The target is a DRBM domain-containing protein from Cantharellales, possibly a single domain of it.

Target sequence: MPGTGRTYSAHVFGGYSRQLNNYIQSTRGRHTITWEEYPSGELHRLIWTVVIRVDGYPYGSGADYRKNIARDQAAMIALMTLGVIPVQYPY

Starting nanobody, numbered sequentially along the chain: QVQLQESGGGLVQAGGSLRLSCAASGTISRFDFMGWYRQAPGKQREWVAGINSAGITFYADFVKGRFTISRDNAKNTVFLQMNSLKPEDTAVYYCNRLIFSGSSVESPWGKGTQVTVSS

Modelled complex:
């Protein structure tokens, strides 16, 4: 049955920000990338939302209580949008 | 336990429109990313569009304004409005939900719905 979900550990998840940075460097400045970080929610425990824009368009987004996790989620989505990584699954 | 149910596929002539739906059962999450993927015979599954829980939308470059993703958070349902369909859009369309829980992600998939665009 295609579509079975999968859980990934934090160490696997932490690699997407590095992979995105590497990819953008490989384009030698042909793309403009920005990282937007927004706090929200309750004062004692803020939620960080990260939006990645490539050439002005939203390419990825993530959200978490920890900023670095939200950034890595956003990077994973951006890499999928760019076609750099395949969809996340095993069958 | 999250399950996904796609609907709305079918046969349509080039230039036509279809609206896909995906209902997700289970716990509503503020930290999810729902989206559509497609797979044509003999090709790898490719991402089409996504939307986060805040309603920010994301599209693959090939969409070029022809598809619109939206969601109803109260019903945990995502939609894909597909306009100006082309024969190359023929594929099985899969719904996917990335459910983020700290450093973990769950990625359940639906069974897919067939979209066929005739010349």
């Amino acid at each position: 049955m295609p579509g079975t979900g999968r859980t990934y550990s934090a160490h696997v998840f932490g690699g997407y920000s590095r992979q995105l940075n590497n990819y953008i460097q490989s384009t030698r400045g042909r793309h403009t990338i920005t990282w937007e970080e927004y706090p929200s929610g309750e004062l004692h425990r803020l939620i960080w939302t990260v939006v990645i824009r490539v050439d002005g368009y939203p390419y990825g987004s993530g959200a978490d209580y920890r900023k670095n996790i939200a950034r890595d989620q956003a990077a994973m989505i951006a890499l999928m949008t760019l076609g750099v990584i395949p969809v996340q699954y095993p069958y | 336990q999250v399950q996904l149910q796609e609907s709305g596929g079918g046969l349509v002539q080039a230039g036509g429109s279809l609206r896909l739906s995906c209902a997700a059962s289970g716990t509503i999450s503020r930290f999810d990313f729902m989206g559509w993927y497609r797979q044509a015979p003999g090709k790898q599954r490719e991402w089409v569009a996504g939307i986060n829980s805040a309603g920010i939308t994301f599209y693959a470059d090939f969409v070029k304004g022809r598809f619109t993703i939206s969601r109803d958070n109260a019903k945990n349902t995502v939609f894909l409005q597909m306009n100006s369909l082309k024969p190359e859009d023929t594929a099985v369309y899969y719904c996917n939900r990335l459910i983020f829980s700290g450093s973990s992600v769950e990625s359940p998939w639906g069974k897919g719905t067939q979209v066929t665009v005739s010349s």

All structures and effects on binding described here are computed estimates that have not been tested by experiment.

How does Y59L/V105K, in CDR2 and CDR3, compare with the starting nanobody? It is a poorer predicted binder. In the parent, binder Tyr59 makes no consistent contact and binder Val105 only grazes target Gln88. The mutant has no reliable modeled pose, and such sparse contacts explain little.

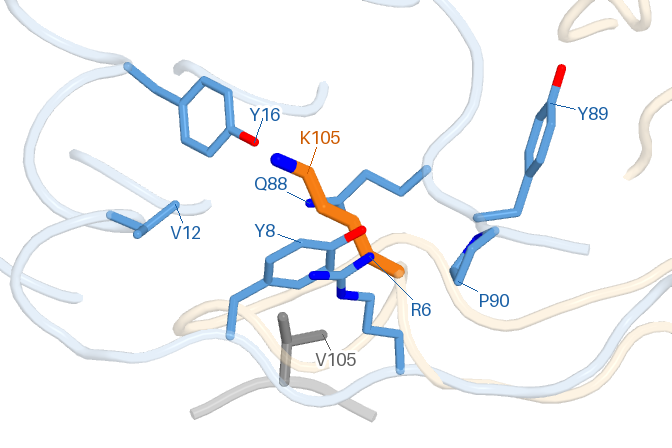
V105K overlaid on the parent's pose near target Gln88, Tyr89 and Pro90, with the old side chain gray, the new one orange and target residues blue. The close-ups each come from a single predicted structure, whose polar contacts are dashed; the text goes by what most predictions agree on, which may be fewer bonds.

What does L98N/S103D do in CDR3? The pair is predicted to weaken binding. Binder Leu98 rests against target Ile77, while binder Ser103 brushes Ile69. A polar amide may be a poor partner for isoleucine, but the mutant cannot be placed with confidence, and either mutation could be responsible.

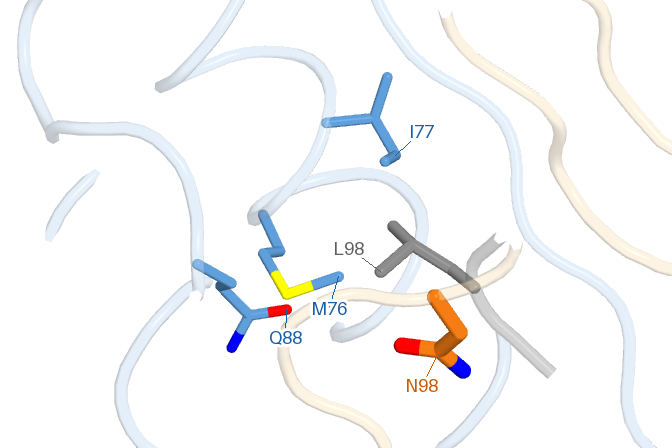
L98N overlaid on the parent's pose, with target Met76, Ile77 and Gln88.

How does N52H/F100M fare? This design is inferior by the score. In the parent, CDR2 Asn52 hydrogen-bonds to target Ser61, and CDR3 Phe100 lies against target Gln73 and Met76. One mutation alters the hydrogen-bonding geometry and the other removes a flat ring. Their effects cannot be separated, and the resulting pose is uncertain.

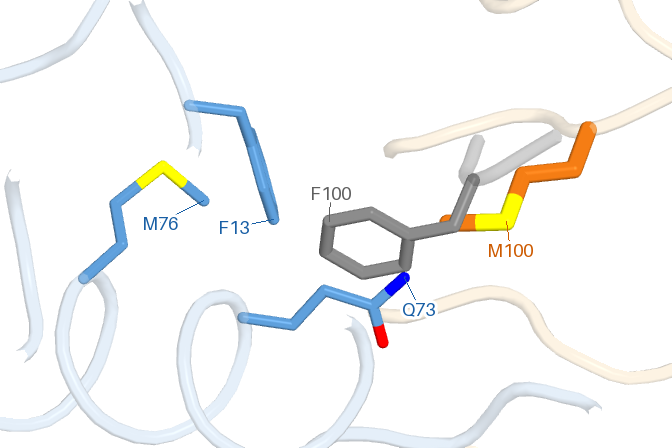
F100M overlaid on the parent's pose, with target Phe13, Gln73 and Met76.

What happens with F100Y alone? It is predicted to be deleterious in this parent. Tyrosine keeps the ring that meets target Gln73 and Met76 and adds only a hydroxyl, yet no dependable pose emerges. The contacts do not show why.

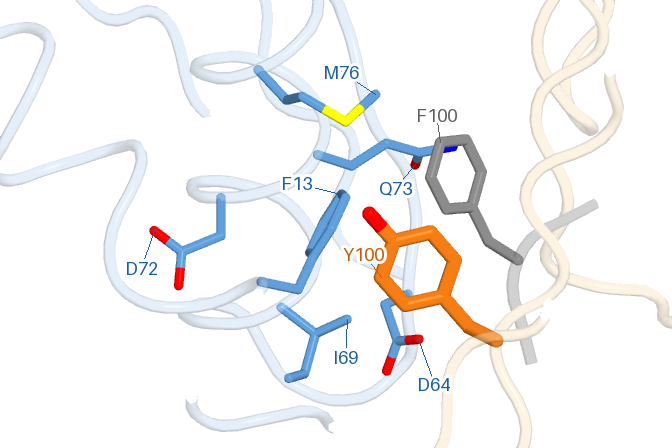
F100Y with target Phe13, Ile69, Asp72, Gln73 and Met76.

And F100T, at the same position? The result is a poorer predicted binder. Threonine is short and probably cannot cover target Gln73 and Met76 as the ring does, although the mutant's placement is too uncertain to confirm this.

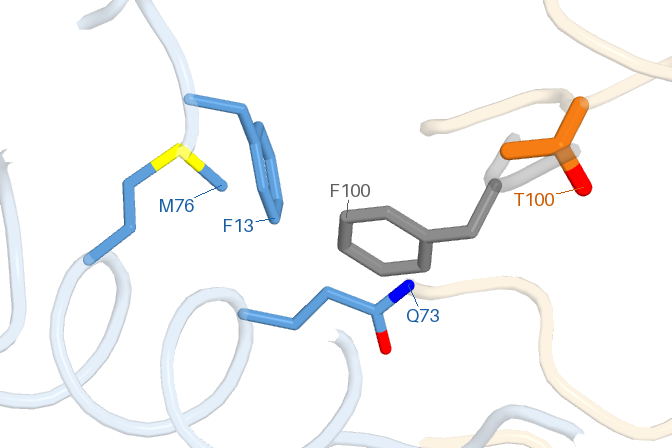
F100T overlaid on the parent's pose, with target Phe13, Gln73 and Met76.

What is the effect of S103G in CDR3? Binding is predicted to weaken. Binder Ser103 makes only glancing contact with target Ile69, so little packing is at stake. Glycine may loosen the loop, but with no trustworthy pose that remains a guess.

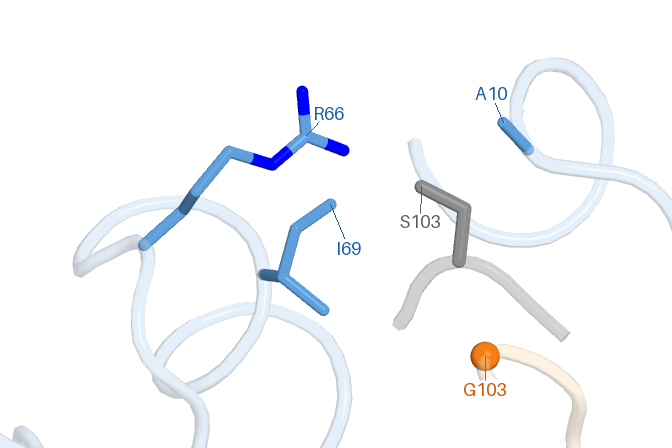
S103G overlaid on the parent's pose, with target Ala10, Arg66 and Ile69.

How does S104R/V105F, further along CDR3, compare? It is inferior by the score. Binder Ser104 has no lasting contact, and Val105 just reaches target Gln88. Both replacements add bulk and one adds charge, but the model settles on no clear pose, leaving the cause open.

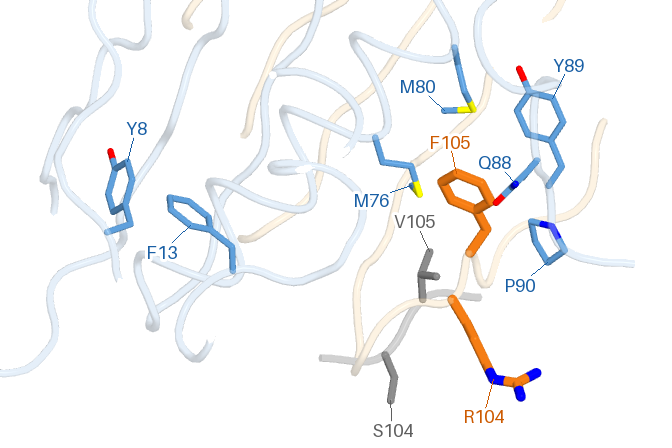
S104R/V105F with target Phe13, Met76, Met80, Gln88, Tyr89 and Pro90.

What does F33H do in CDR1? The mutation is predicted to be deleterious. Binder Phe33 packs against Ile77 on a target helix. The mutant's pose is unreliable, but histidine's more polar ring plausibly suits that hydrocarbon side chain less well.

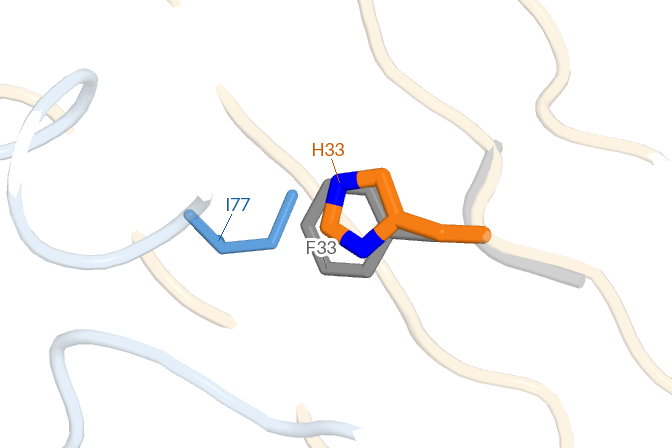
F33H overlaid on the parent's pose, with target Ile77.

What about F31V, also in CDR1? This design is a poorer predicted binder. Binder Phe31 spans target Ile47, Ala63, Asp64 and Tyr65. Valine offers less surface and branches close to the backbone. Either might matter in this parent, but there is no credible pose to check.

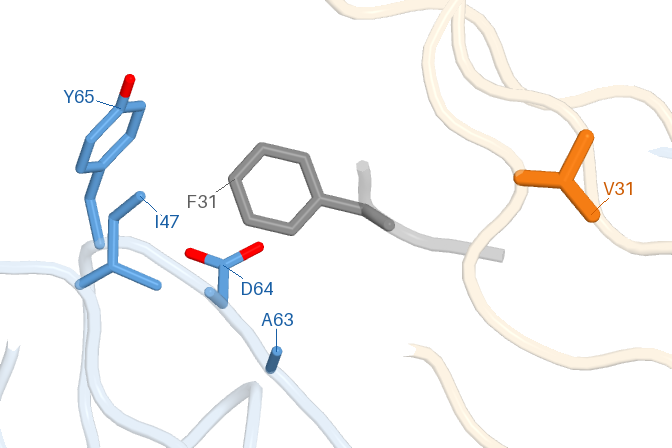
F31V overlaid on the parent's pose, with target Ile47, Ala63, Asp64 and Tyr65.

How does N52D in CDR2 affect the nanobody? It is predicted to strengthen binding, and this design becomes the parent. Binder Asp52 keeps asparagine's hydrogen bond to target Ser61 and now also packs against it. The pose shifts, bringing binder Leu98 onto target Met80 and binder Lys111 onto target Pro2. A carboxylate may be the better acceptor for serine's hydroxyl, though the new packing could also contribute.

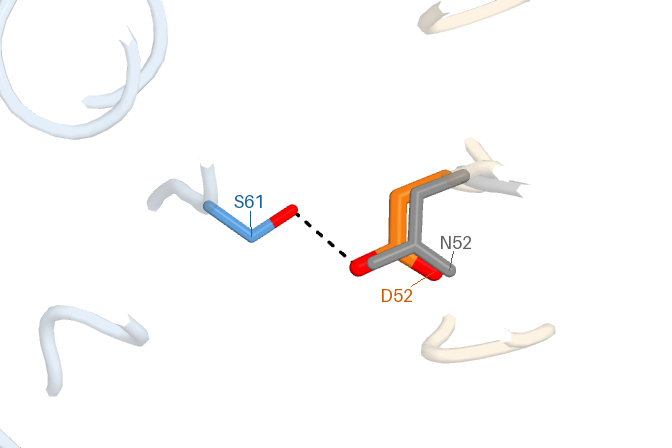
N52D with target Ser61.

What does F33I do on this background? It yields a far better predicted binder and is carried forward. Binder Ile33 packs against target Ile77, as phenylalanine did. Framework Trp47 gains contacts with target Met80 and Val87 and a hydrogen bond to Thr81. Meanwhile, binder Asp52, Trp109 and Lys111 lose their packing against target Ser61, Val87 and Pro2, respectively. A smaller side chain that stays hydrophobic may let the framework seat more snugly on the helix.

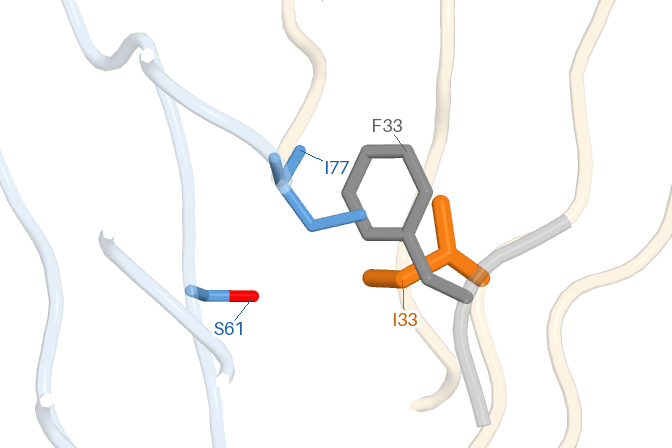
F33I with target Ser61 and Ile77.

How does F100Y behave with Asp52 and Ile33 in place? It is predicted to be roughly neutral, so the parent stays. Here binder Phe100 touches target Phe13, Gln73, Met76 and Ile77. Tyrosine gives up Ile77, adds Tyr16, Ile69 and Asp72, and hydrogen-bonds to Asp72. As the pose shifts, however, the backbone of binder Gly102 loses its hydrogen bond to target Gln73, and some framework contacts rearrange. Gains and losses appear to cancel.

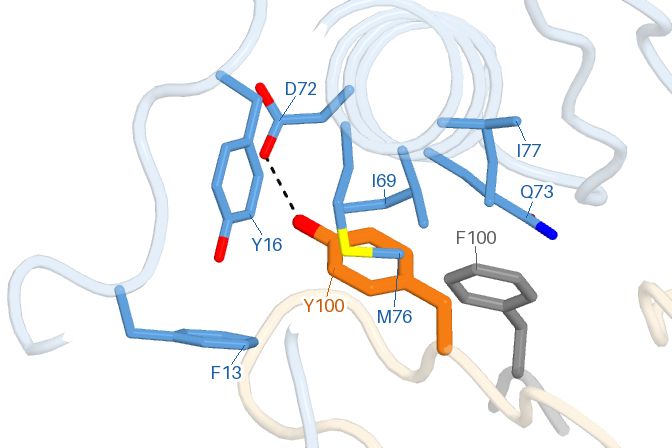
F100Y with target Phe13, Tyr16, Ile69, Asp72, Gln73, Met76 and Ile77.

What follows from G102N in CDR3? Binding is predicted to weaken sharply. Binder Gly102 hydrogen-bonds to target Gln73 through its backbone, whereas Asn102 makes no persistent contact. The pose moves, and binder Trp47 loses its hydrogen bond to target Thr81. Glycine may permit a loop shape that asparagine disturbs.

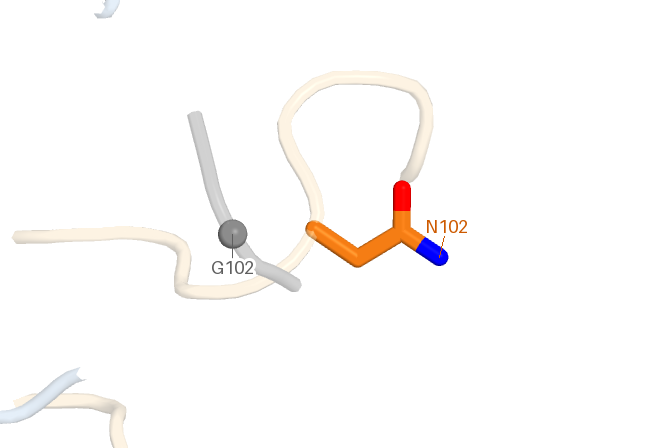
G102N with the parent laid onto the new pose and no target residue near enough to draw.

How does L98V in CDR3 compare with the parent? It is far inferior by the score. Binder Leu98 packs against target Met80, and the valine mutant has no convincing pose. Valine is also hydrophobic but one carbon shorter, which suggests that reach and shape matter here.

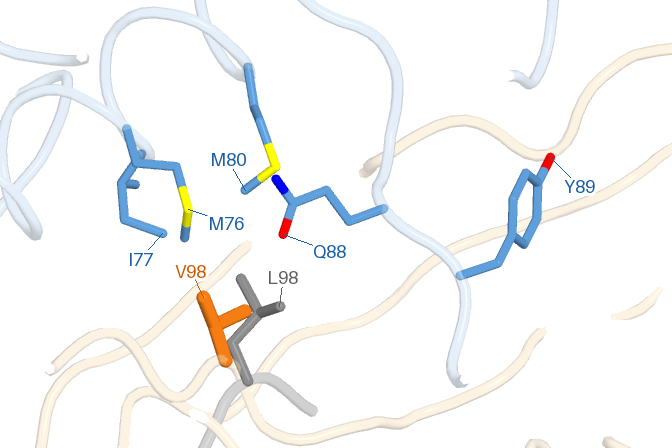
L98V with target Met76, Ile77, Met80, Gln88 and Tyr89.

What is the effect of F58S in CDR2? It is predicted to be strongly deleterious. Binder Phe58 lies along the target strand formed by Pro58, Tyr59, Gly60 and Ser61, and also touches Ile77. A small, polar serine probably leaves that surface uncovered, and the complex can no longer be modeled with confidence.

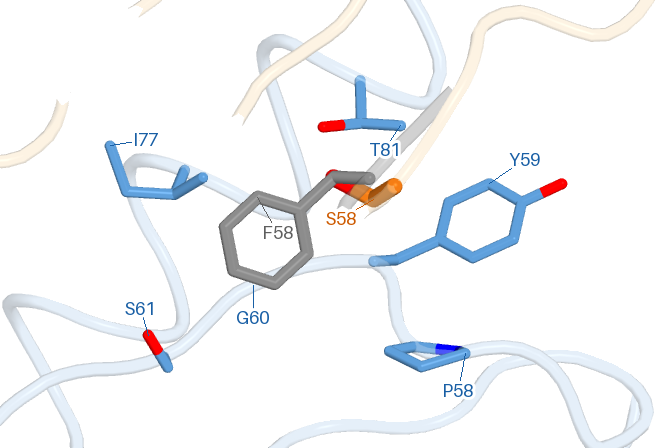
F58S overlaid on the parent's pose, with target Pro58, Tyr59, Gly60, Ser61, Ile77 and Thr81.

What does F31A do in CDR1? Predicted binding is essentially unchanged, and the parent is retained. Binder Phe31 now sits against target Ser61, Gly62 and Ala63. Alanine only skims Ala63, while binder Val105 gains a contact with target His11. The ring thus seems dispensable in this parent. F31V was tried on a different one, so the two results do not rank alanine against valine.

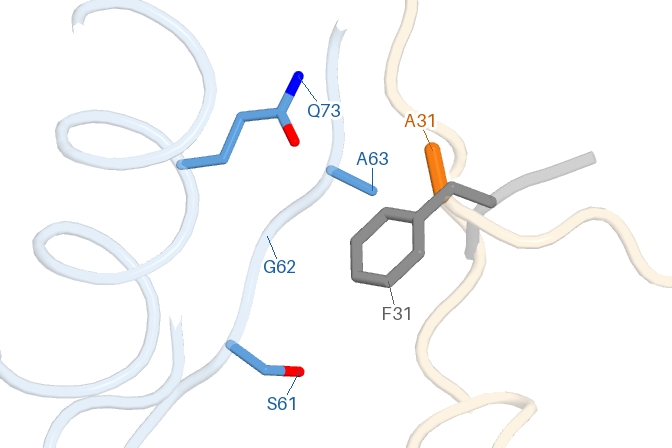
F31A with target Ser61, Gly62, Ala63 and Gln73.

How does F100Y/S104M in CDR3 fare? It is superior by the score and becomes the parent. Binder Ser104 only brushes target Phe13, but Met104 packs against target Met76, Gln88, Tyr89 and Pro90. Binder Tyr100 trades target Phe13 and Ile77 for Tyr16, Ile69 and Asp72, keeping Gln73 and Met76.

In the shifted pose, binder Phe31 gains target Asp64 and Tyr65, and binder Leu98 regains target Ile77. The Gly102 hydrogen bond is lost, as are the contacts of binder Trp47 and Trp109 with target Val87 and Pro90, respectively. Since F100Y alone is neutral on the same parent, the gain points to Met104, at least alongside Tyr100. Its long, flexible side chain probably bridges the target's helix and C-terminal loop.

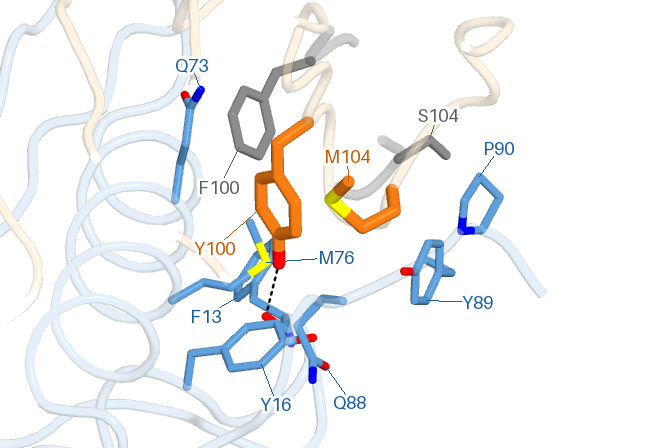
F100Y/S104M with target Phe13, Tyr16, Gln73, Met76, Gln88, Tyr89 and Pro90.

The best design overall carries F33I/N52D/F100Y/S104M. It is a far better predicted binder than the starting nanobody, and its interface is modeled with confidence.

Final sequence: QVQLQESGGGLVQAGGSLRLSCAASGTISRFDIMGWYRQAPGKQREWVAGIDSAGITFYADFVKGRFTISRDNAKNTVFLQMNSLKPEDTAVYYCNRLIYSGSMVESPWGKGTQVTVSS

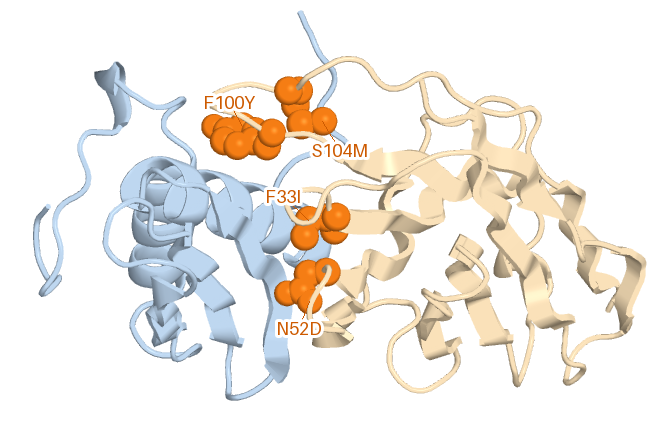
The final complex, with the target pale blue, the binder pale orange and side chains that differ from the start as orange spheres.

What, then, does this target want from a binder? The predictions favor mostly hydrophobic coverage of the target helix bearing Gln73, Met76, Ile77, Met80 and Thr81. On the binder, that means a compact isoleucine at 33, a full-length leucine at 98, an aromatic ring at 100, and Trp47 packing and hydrogen-bonding against target Thr81. Along the target strand from Pro58 to Ser61, they favor phenylalanine at binder position 58 and aspartate at 52, with framework Asp61 hydrogen-bonding to target Tyr59. At the target's C-terminal loop, methionine at binder position 104 is favored together with Tyr100, while framework Tyr37 and Trp109 cover target Val87 and Tyr89.

The predictions argue most strongly against shortening binder Leu98, trading Phe58 for serine or replacing Gly102 with asparagine. On the starting nanobody they also disfavor histidine at 33, threonine at 100 and glycine at 103. The effect of tyrosine at 100, and perhaps of a smaller residue at 31, depends on the parent, so such mutations are best judged in the design that will carry them.